# Editing a minibinder against a YbaB/EbfC family protein

The target is a YbaB/EbfC family nucleoid-associated protein from Mycobacteroides abscessus.

Target sequence: MSFQGSADGFDIEGMLADLKEFQESVARSTQGMALETADAWSRDEMTHVWVNAQGIVVQVEFDEDLFRSARPSEIAQSIVDASQAAASAVRERVQRFQSDLWKQVADLGGSAIGPLTDIEELRSVQPDVPLSPPGSRERERLAEELTQTSTTDAANEDWDITITDQRG

Starting binder, 78 residues: PSQEELERMAFLAVRPLFLRALREPERFSDEVLRREFRRIFRRFLRRQGIPPDSYASQLQLEMHWAVFRMHYLRRLAQ

Predicted complex (target, then binder):
């Protein structure tokens, strides 16, 4: 079988094993990041905002007194204030996560993989970031799936269907 | 073919490059080897009917390349 390939220096089984480990590490890390949320209060402490990993607002709560004492323009500014603070927090967390991911990848490669210009292309491949609020059933389900090792589970949809319509 | 089968077939497609580079390492700088790897891998994807420019395909290419390169450098050091 492929044993003779190993004898001539091309260890396909070893390559496939390393590929699988690499795929699982990258997938696990990126899915964990996609489930991150952040929250912040406005400076007036009347508006509380949660954002997903892309900075999209997914939940808002108001102090009940806000609508009794504030003009509409003040309420609008409070929402923007809290939203910007939450978005900044998650952006910083995501950036730090990406830096740590590549440190892990470099360690896995035994120092033979230095900084790569293609890191930016890997960053563009991320699972869908949920739009549901923190604690939703969707997020709980996705978090449970994160503990599973898989090369293609979330990626059922990621790697373009190998059985394409073009039948090459 | 399953994704696992495609991954194996992709490594088999670049196997002649791997063996040729081991025989003539002075002709294959890292940049030359990467360029030839990408050309062969993208051709493989086209023959399978897989869009080579999708981000999923580009990710798969980069992971295959990292593994290919690591094994090449290990063999070259022997």
């Amino acid at each position: 079988m492929s044993f003779q390939g190993s004898a001539d220096g091309f260890d396909i089984e070893g390559m496939l094993a390393d590929l699988k480990e690499f795929q699982e590490s990258v997938a696990r890390s990126t899915q964990g990041m996609a489930l991150e949320t952040a929250d912040a209060w406005s400076r007036d402490e009347m508006t509380h905002v949660w954002v997903n990993a892309q900075g999209i607002v997914v939940q808002v709560e108001f102090d009940e007194d806000l609508f009794r004492s504030a003009r509409p323009s003040e309420i609008a500014q409070s929402i923007v204030d809290a939203s910007q603070a939450a978005a900044s927090a998650v952006r910083e967390r995501v950036q730090r996560f990406q830096s740590d991911l590549w440190k892990q990848v470099a360690d896995l490669g035994g120092s033979a993989i230095g900084p790569l210009t293609d890191i930016e292309e890997l960053r563009s491949v991320q699972p869908d970031v949920p739009l549901s609020p923190p604690g939703s059933r969707e997020r709980e389900r996705l978090a449970e799936e994160l503990t599973q090792t898989s090369t293609t589970d979330a990626a059922n949809e990621d790697w373009d269907i190998t059985i394409t319509d073009q039948r090459g | 073919p399953s994704q696992e089968e495609l991954e194996r077939m992709a490594f088999l497609a670049v196997r002649p490059l791997f063996l040729r580079a081991l025989r003539e390492p002075e002709r294959f700088s890292d940049e030359v080897l990467r360029r030839e790897f990408r050309r062969i891998f993208r051709r493989f994807l086209r023959r399978q009917g897989i869009p080579p420019d999708s981000y999923a395909s580009q990710l798969q290419l980069e992971m295959h390349w990292a593994v290919f390169r690591m094994h090449y450098l290990r063999r070259l050091a022997q």

All structures and binding outcomes here are computed predictions, not measurements.

## 1. Leu12Tyr + His71Ser + Arg75Lys

The binder's Leu12 (helix 1) touches target Ile12. In helix 3, His71 meets target Gly14 and Met15 and hydrogen-bonds to Asp18, while Arg75 touches Gly9. Is this variant a predicted improvement over the starting sequence?

No, it's on par, and the parent sequence stays. The binder shifts, with Tyr12 and Lys75 keeping their partners and Ser71 retaining only target Met15. The lost hydrogen bond may be dispensable.

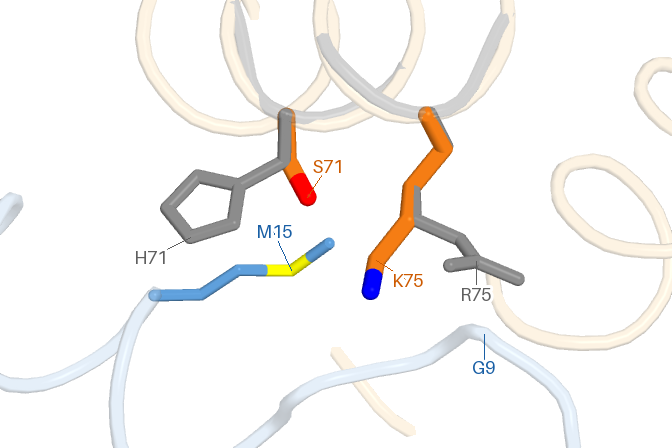
His71Ser + Arg75Lys near target Gly9 and Met15, with the old binder overlaid on the new pose: old side chains gray, new orange, target residues blue. Here and below, any dashes link polar atoms that lie close in one sampled model; some don't hold up in repeat predictions, and the text doesn't count them.

## 2. Phe11Trp + Phe18Trp + Ala56Glu

In binder helix 1, Phe11 rests against target Ile12, Met15, Leu16 and Leu19, and Phe18 against Phe10 and Met15. Ala56 (helix 3) touches target Trp159. Assume these edits are introduced: is binding predicted to drop?

No, it's predicted to rise, and this becomes the parent sequence. In a shifted pose, Trp11 adds target Phe10, Trp18 adds Gly9 and a hydrogen bond to Asp8's backbone, and Glu56 meets Asp160. Larger rings plausibly cover the hydrophobic patch better, though no edit is tested alone.

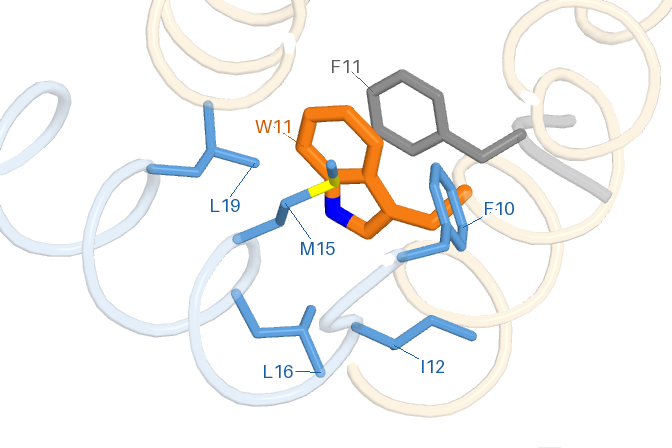
Phe11Trp with target Phe10, Ile12, Met15, Leu16 and Leu19.

## 3. Glu7Arg + Phe68Leu

The binder's Glu7 (helix 1) now touches target Trp159, and Phe68 (helix 3) touches Phe10. Is this variant a stronger or weaker predicted candidate?

Weaker, it seems. Arg7 reaches target Leu19 and hydrogen-bonds to Gln23, but Leu68 only grazes Phe10 and Met15, and the binder's Trp18 loses its hydrogen bond. Giving up aromatic packing may contribute.

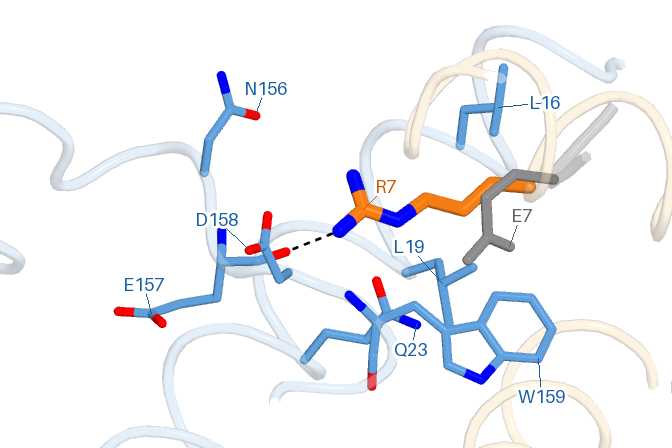
Glu7Arg near target Leu19, Gln23 and Trp159.

## 4. Gln3Trp + Arg8Ala + Val67Leu

In binder helix 1, Gln3 has no stable partner, while Arg8 forms a salt bridge with target Glu13 and touches Leu16. Val67 (helix 3) sits against target Met15, Asp18 and Leu19. Is the variant predicted to bind better or worse than the parent sequence?

Far worse. Trp3 finds no partner, Ala8 cannot form the bridge, and Leu67 loses target Met15 as the binder shifts. Lost charge pairing and crowding at 67 are both plausible causes.

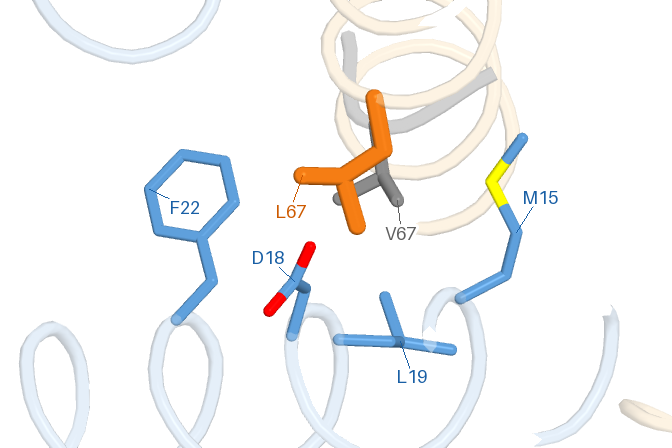
Val67Leu with target Met15, Asp18, Leu19 and Phe22.

## 5. Arg8Gln + Gln58Leu + Arg69Asn

The binder's Arg8 pairs with target Glu13. In helix 3, Gln58 brushes target Trp102 and Leu122, and Arg69 hydrogen-bonds to Gly109's backbone. After these edits, does the modelled binder bind more or less avidly?

Less avidly, it seems. The pose changes, and Leu58 meets target Thr117 and Glu121. Gln8 touches Leu16 without the salt bridge, and Asn69 hardly reaches Gly109. Both arginines may be needed for their charge or reach.

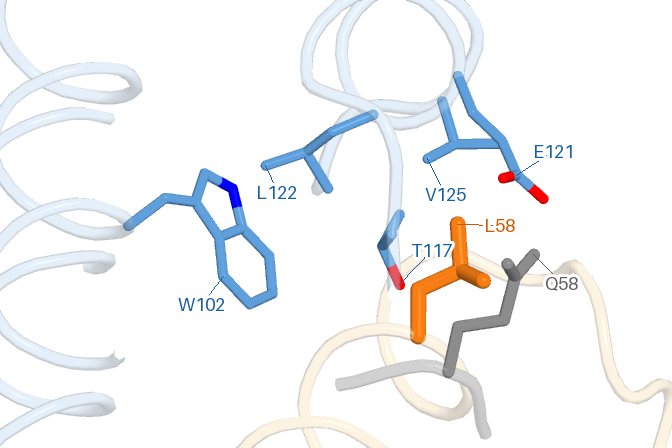
Gln58Leu near target Trp102, Thr117, Glu121 and Leu122.

## 6. Gln3Phe + Arg15Lys + Glu56Asp

The binder's Gln3 has no stable partner, Arg15 (helix 1) pairs with target Asp8 and touches Phe10, and Glu56 meets Asp160. Do these edits improve predicted binding?

No, it stays about the same, so the parent sequence remains. Phe3 skims target Gln23 and Thr162, Asp56 loses contact, and Lys15 keeps both interactions. Either positive side chain seems to serve at 15.

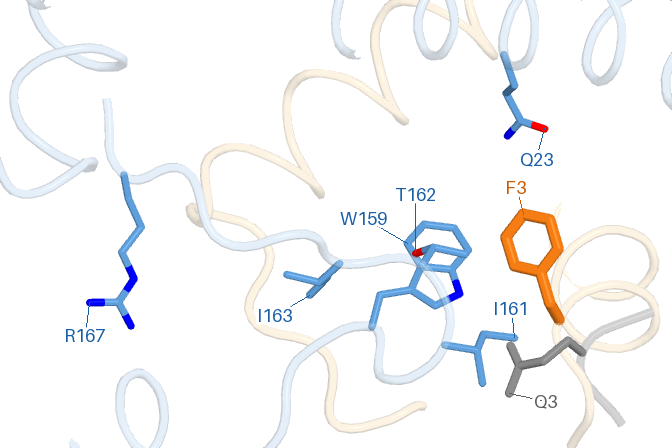
Gln3Phe near target Gln23, Trp159 and Thr162.

## 7. Ser54Asp + Ala66Pro

The binder's Ser54, in a loop, has no lasting contact, while Ala66 (helix 3) touches target Leu108. Is the variant a predicted improvement?

No, it's a step backward. Asp54 stays unengaged, Pro66 meets target Phe22, and in the shifted pose the binder's Trp18 loses its hold on Asp8 and Met15. Proline lacks a backbone hydrogen-bond donor and probably distorts the helix.

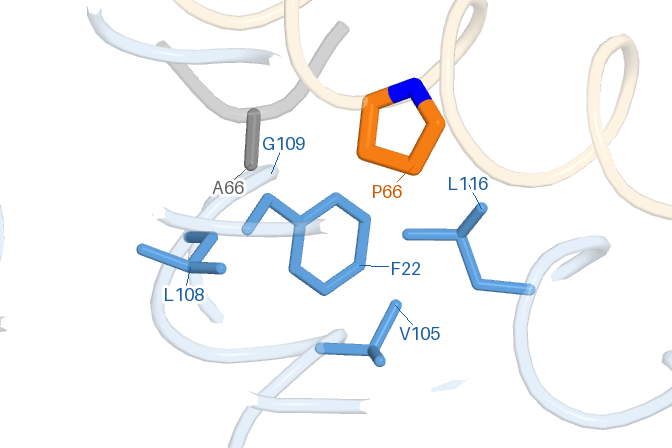
Ala66Pro near target Phe22, Val105 and Leu108.

## 8. Ala10Phe + Trp18Phe + Gln58Glu

The binder's Ala10 (helix 1) grazes target Trp159, Trp18 contacts Asp8 through Phe10 plus Met15, and Gln58 brushes Trp102 and Leu122. With these edits, is binding predicted to drop?

No, it's predicted to stay level, and the parent sequence is kept. The binder's new Phe10 finds no partner, while Glu58 settles against target Trp102 and Leu122. Phe18 keeps target Phe10 and Met15, suggesting that the ring matters more than tryptophan's hydrogen bond.

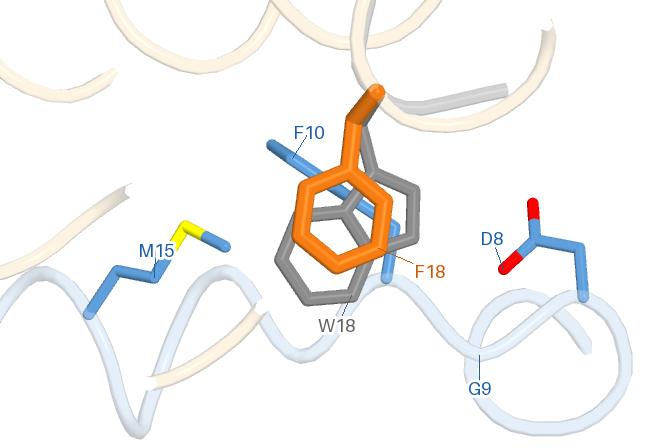
Trp18Phe with target Asp8, Gly9, Phe10 and Met15.

## 9. Asp30Leu + Ile50Tyr + Trp65His

The binder's Asp30 (helix 2) skims target Gly109 and Gly110, Ile50 (loop) touches Trp159, and Trp65 (helix 3) hydrogen-bonds to Gly109's backbone. Does this make a stronger or weaker predicted candidate?

Weaker, it seems. Leu30 has no partner, Tyr50 meets target Ile163 instead, and His65 scarcely reaches Gly109. The smaller ring may be too short for the backbone bond.

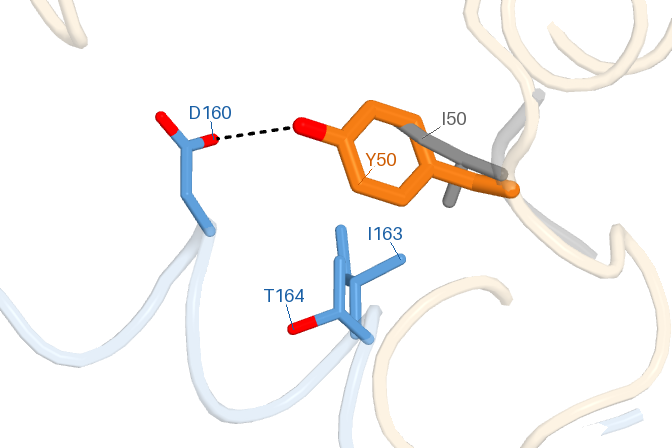
Ile50Tyr near target Asp160, Ile163 and Thr164, with the old binder overlaid on the new pose.

## 10. Arg15Gln + Leu59Ala

The binder's Arg15 pairs with target Asp8, and Leu59 (helix 3) leans on Trp102. Is predicted binding better or worse?

Worse than the parent sequence. Gln15 keeps target Phe10 but loses the salt bridge, and Ala59 still touches Trp102 with a smaller side chain. Either change could be responsible.

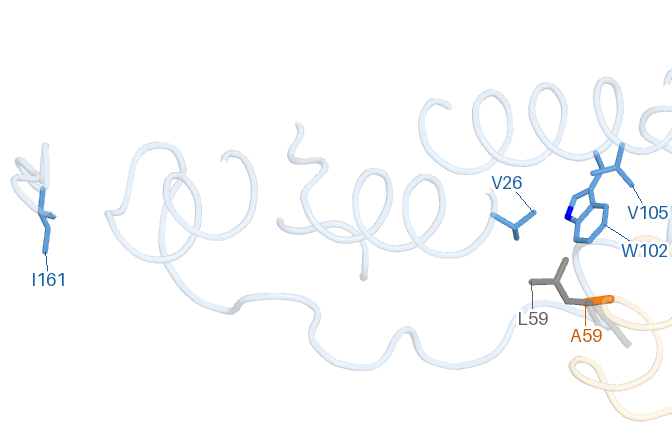
Leu59Ala near target Val26, Trp102 and Val105.

## 11. Arg34His + Met70Arg

The binder's Arg34 (helix 2) has no stable contact, and Met70 (helix 3) touches target Asp18. Afterward, does the modelled binder bind more or less avidly?

More avidly, it seems, making this the parent sequence. His34 stays unengaged, while Arg70 forms a salt bridge with target Asp158 and lies against Trp159. That tryptophan also gains the binder's Val67 but loses Glu7, Leu45 and Ile50. The new charge pair is the likelier cause, though it is not isolated.

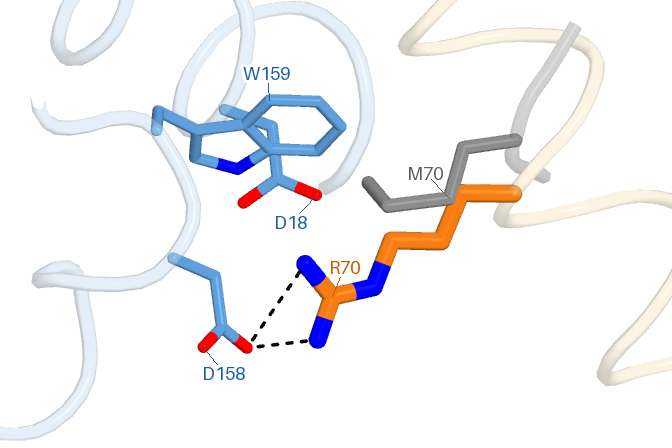
Met70Arg with target Asp18, Asp158 and Trp159.

## 12. Gln58Tyr + Arg69Thr

The binder's Gln58 brushes target Trp102, and Arg69 rests on Gly109. Do these edits improve predicted binding?

No, it worsens. Tyr58 hydrogen-bonds to target Glu121 and touches Leu122 and Val125, while Thr69 barely reaches Gly109. The binder shifts, breaking Tyr55's hydrogen bond to target Trp102 and Trp65's to Gly109. These losses may outweigh the gains.

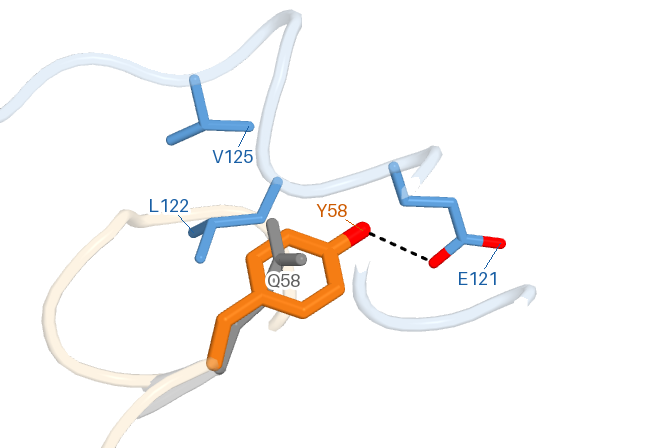
Gln58Tyr near target Glu121, Leu122 and Val125, with the old binder overlaid on the new pose.

## 13. Glu7Leu + Val67Ile

The binder's Glu7 now touches target Leu19 and hydrogen-bonds to Gln23, while Val67 contacts Met15, Asp18, Leu19 and Trp159. Is this a predicted improvement over the parent sequence?

No, it's a step backward. Leu7 meets target Leu16 and Leu19 but cannot make the hydrogen bond. Ile67 trades target Trp159 for Leu108 as the binder shifts. As with leucine, the extra bulk at 67 may fit poorly.

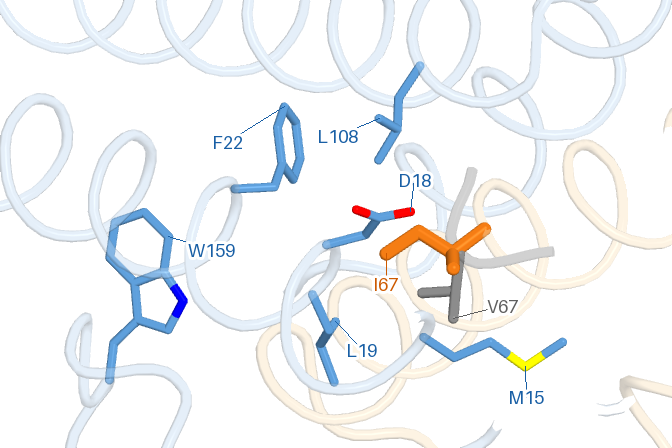
Val67Ile near target Met15, Asp18, Leu19, Leu108 and Trp159.

## 14. Glu62Arg + Phe68Leu + Arg69Pro

In binder helix 3, Glu62 touches target Trp102 and Leu116, Phe68 touches Phe10, and Arg69 touches Gly109. Assuming these edits, is binding predicted to drop?

Yes, sharply. Arg62 keeps its partners, Leu68 switches to target Met15, and Pro69 loses contact. The pose shifts, and the binder's Tyr55 and Trp65 lose their hydrogen bonds. Another helical proline is a likely culprit, though the other edits may contribute.

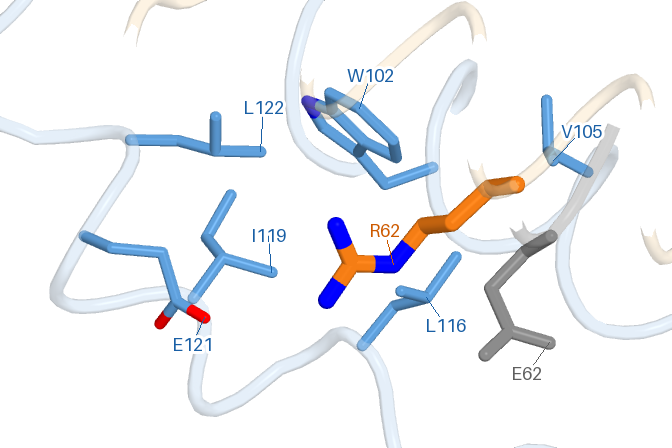
Glu62Arg near target Trp102, Val105 and Leu116.

## 15. Arg15His + Glu62Thr

The binder's Arg15 pairs with target Asp8, and Glu62 spans Trp102 and Leu116. Is the variant a stronger or weaker predicted candidate?

Weaker, it seems. His15 replaces the salt bridge with a hydrogen bond, and Thr62 swaps target Leu116 for Val105. The binder's Tyr55 and Trp65 again lose hydrogen bonds. Mostly uncharged histidine is probably a poorer partner for aspartate.

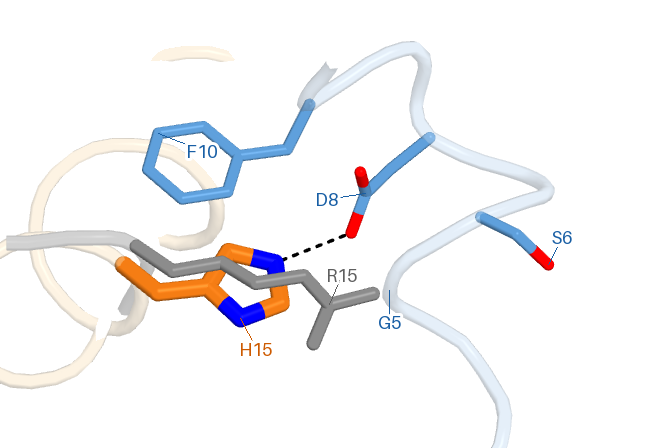
Arg15His near target Asp8 and Phe10.

## 16. Arg15Gln + Gln58Glu + Glu62Asp

The binder's Arg15 pairs with target Asp8, Gln58 brushes Trp102, and Glu62 touches Trp102 and Leu116. Is this variant predicted to bind better or worse?

Worse than the parent sequence. Glu58 rests on target Trp102, but Gln15 loses the bridge and the shorter Asp62 only grazes Trp102, Val105 and Ile113. Gln58Glu appeared earlier in a variant with no predicted loss, which points toward the other two edits.

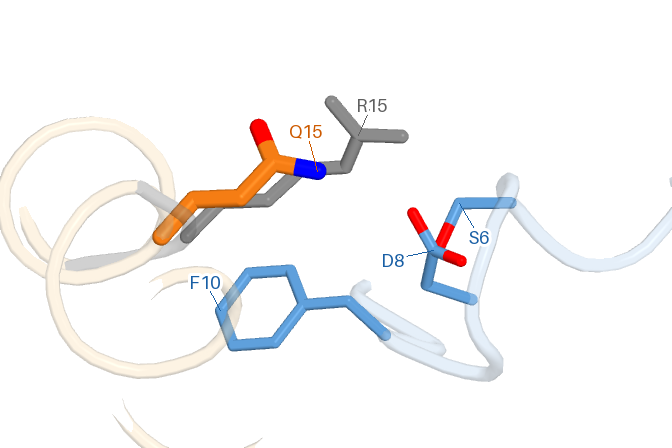
Arg15Gln with target Ser6, Asp8 and Phe10.

## What does this target want from a binder?

The best design is variant 11, carrying Phe11Trp + Phe18Trp + Arg34His + Ala56Glu + Met70Arg. It is predicted to bind far better than the start, with a confidently modelled interface.

Final binder: PSQEELERMAWLAVRPLWLRALREPERFSDEVLHREFRRIFRRFLRRQGIPPDSYESQLQLEMHWAVFRRHYLRRLAQ

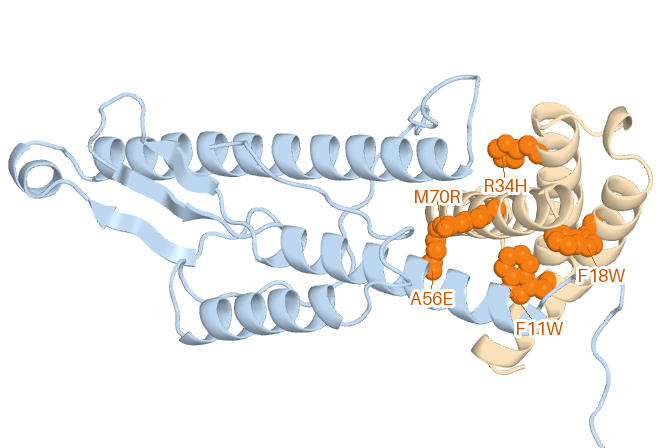
The final complex, with the target pale blue, the binder pale orange and side chains that differ from the start as orange spheres.

Since the edits came in groups, preferences at single positions are inferences. The predictions favor aromatic rings at binder positions 11, 18 and 68, covering the target's hydrophobic patch from Phe10 to Leu19, with a compact valine at 67. They also favor positive charges at binder positions 8, 15 and 70, facing target Glu13, Asp8 and Asp158 respectively.

Elsewhere, they favor keeping the binder's Glu7 near target Gln23, its Tyr55, Leu59 and Glu62 against target Trp102, and its Trp65 and Arg69 at target Gly109. Binder positions 12, 56, 71 and 75 appear more forgiving.

The predictions argue against prolines in helix 3, uncharged residues at 8 or 15, extra bulk at 67 and shorter side chains at 62, 65 or 69. New contacts seem to offer little when they displace established ones.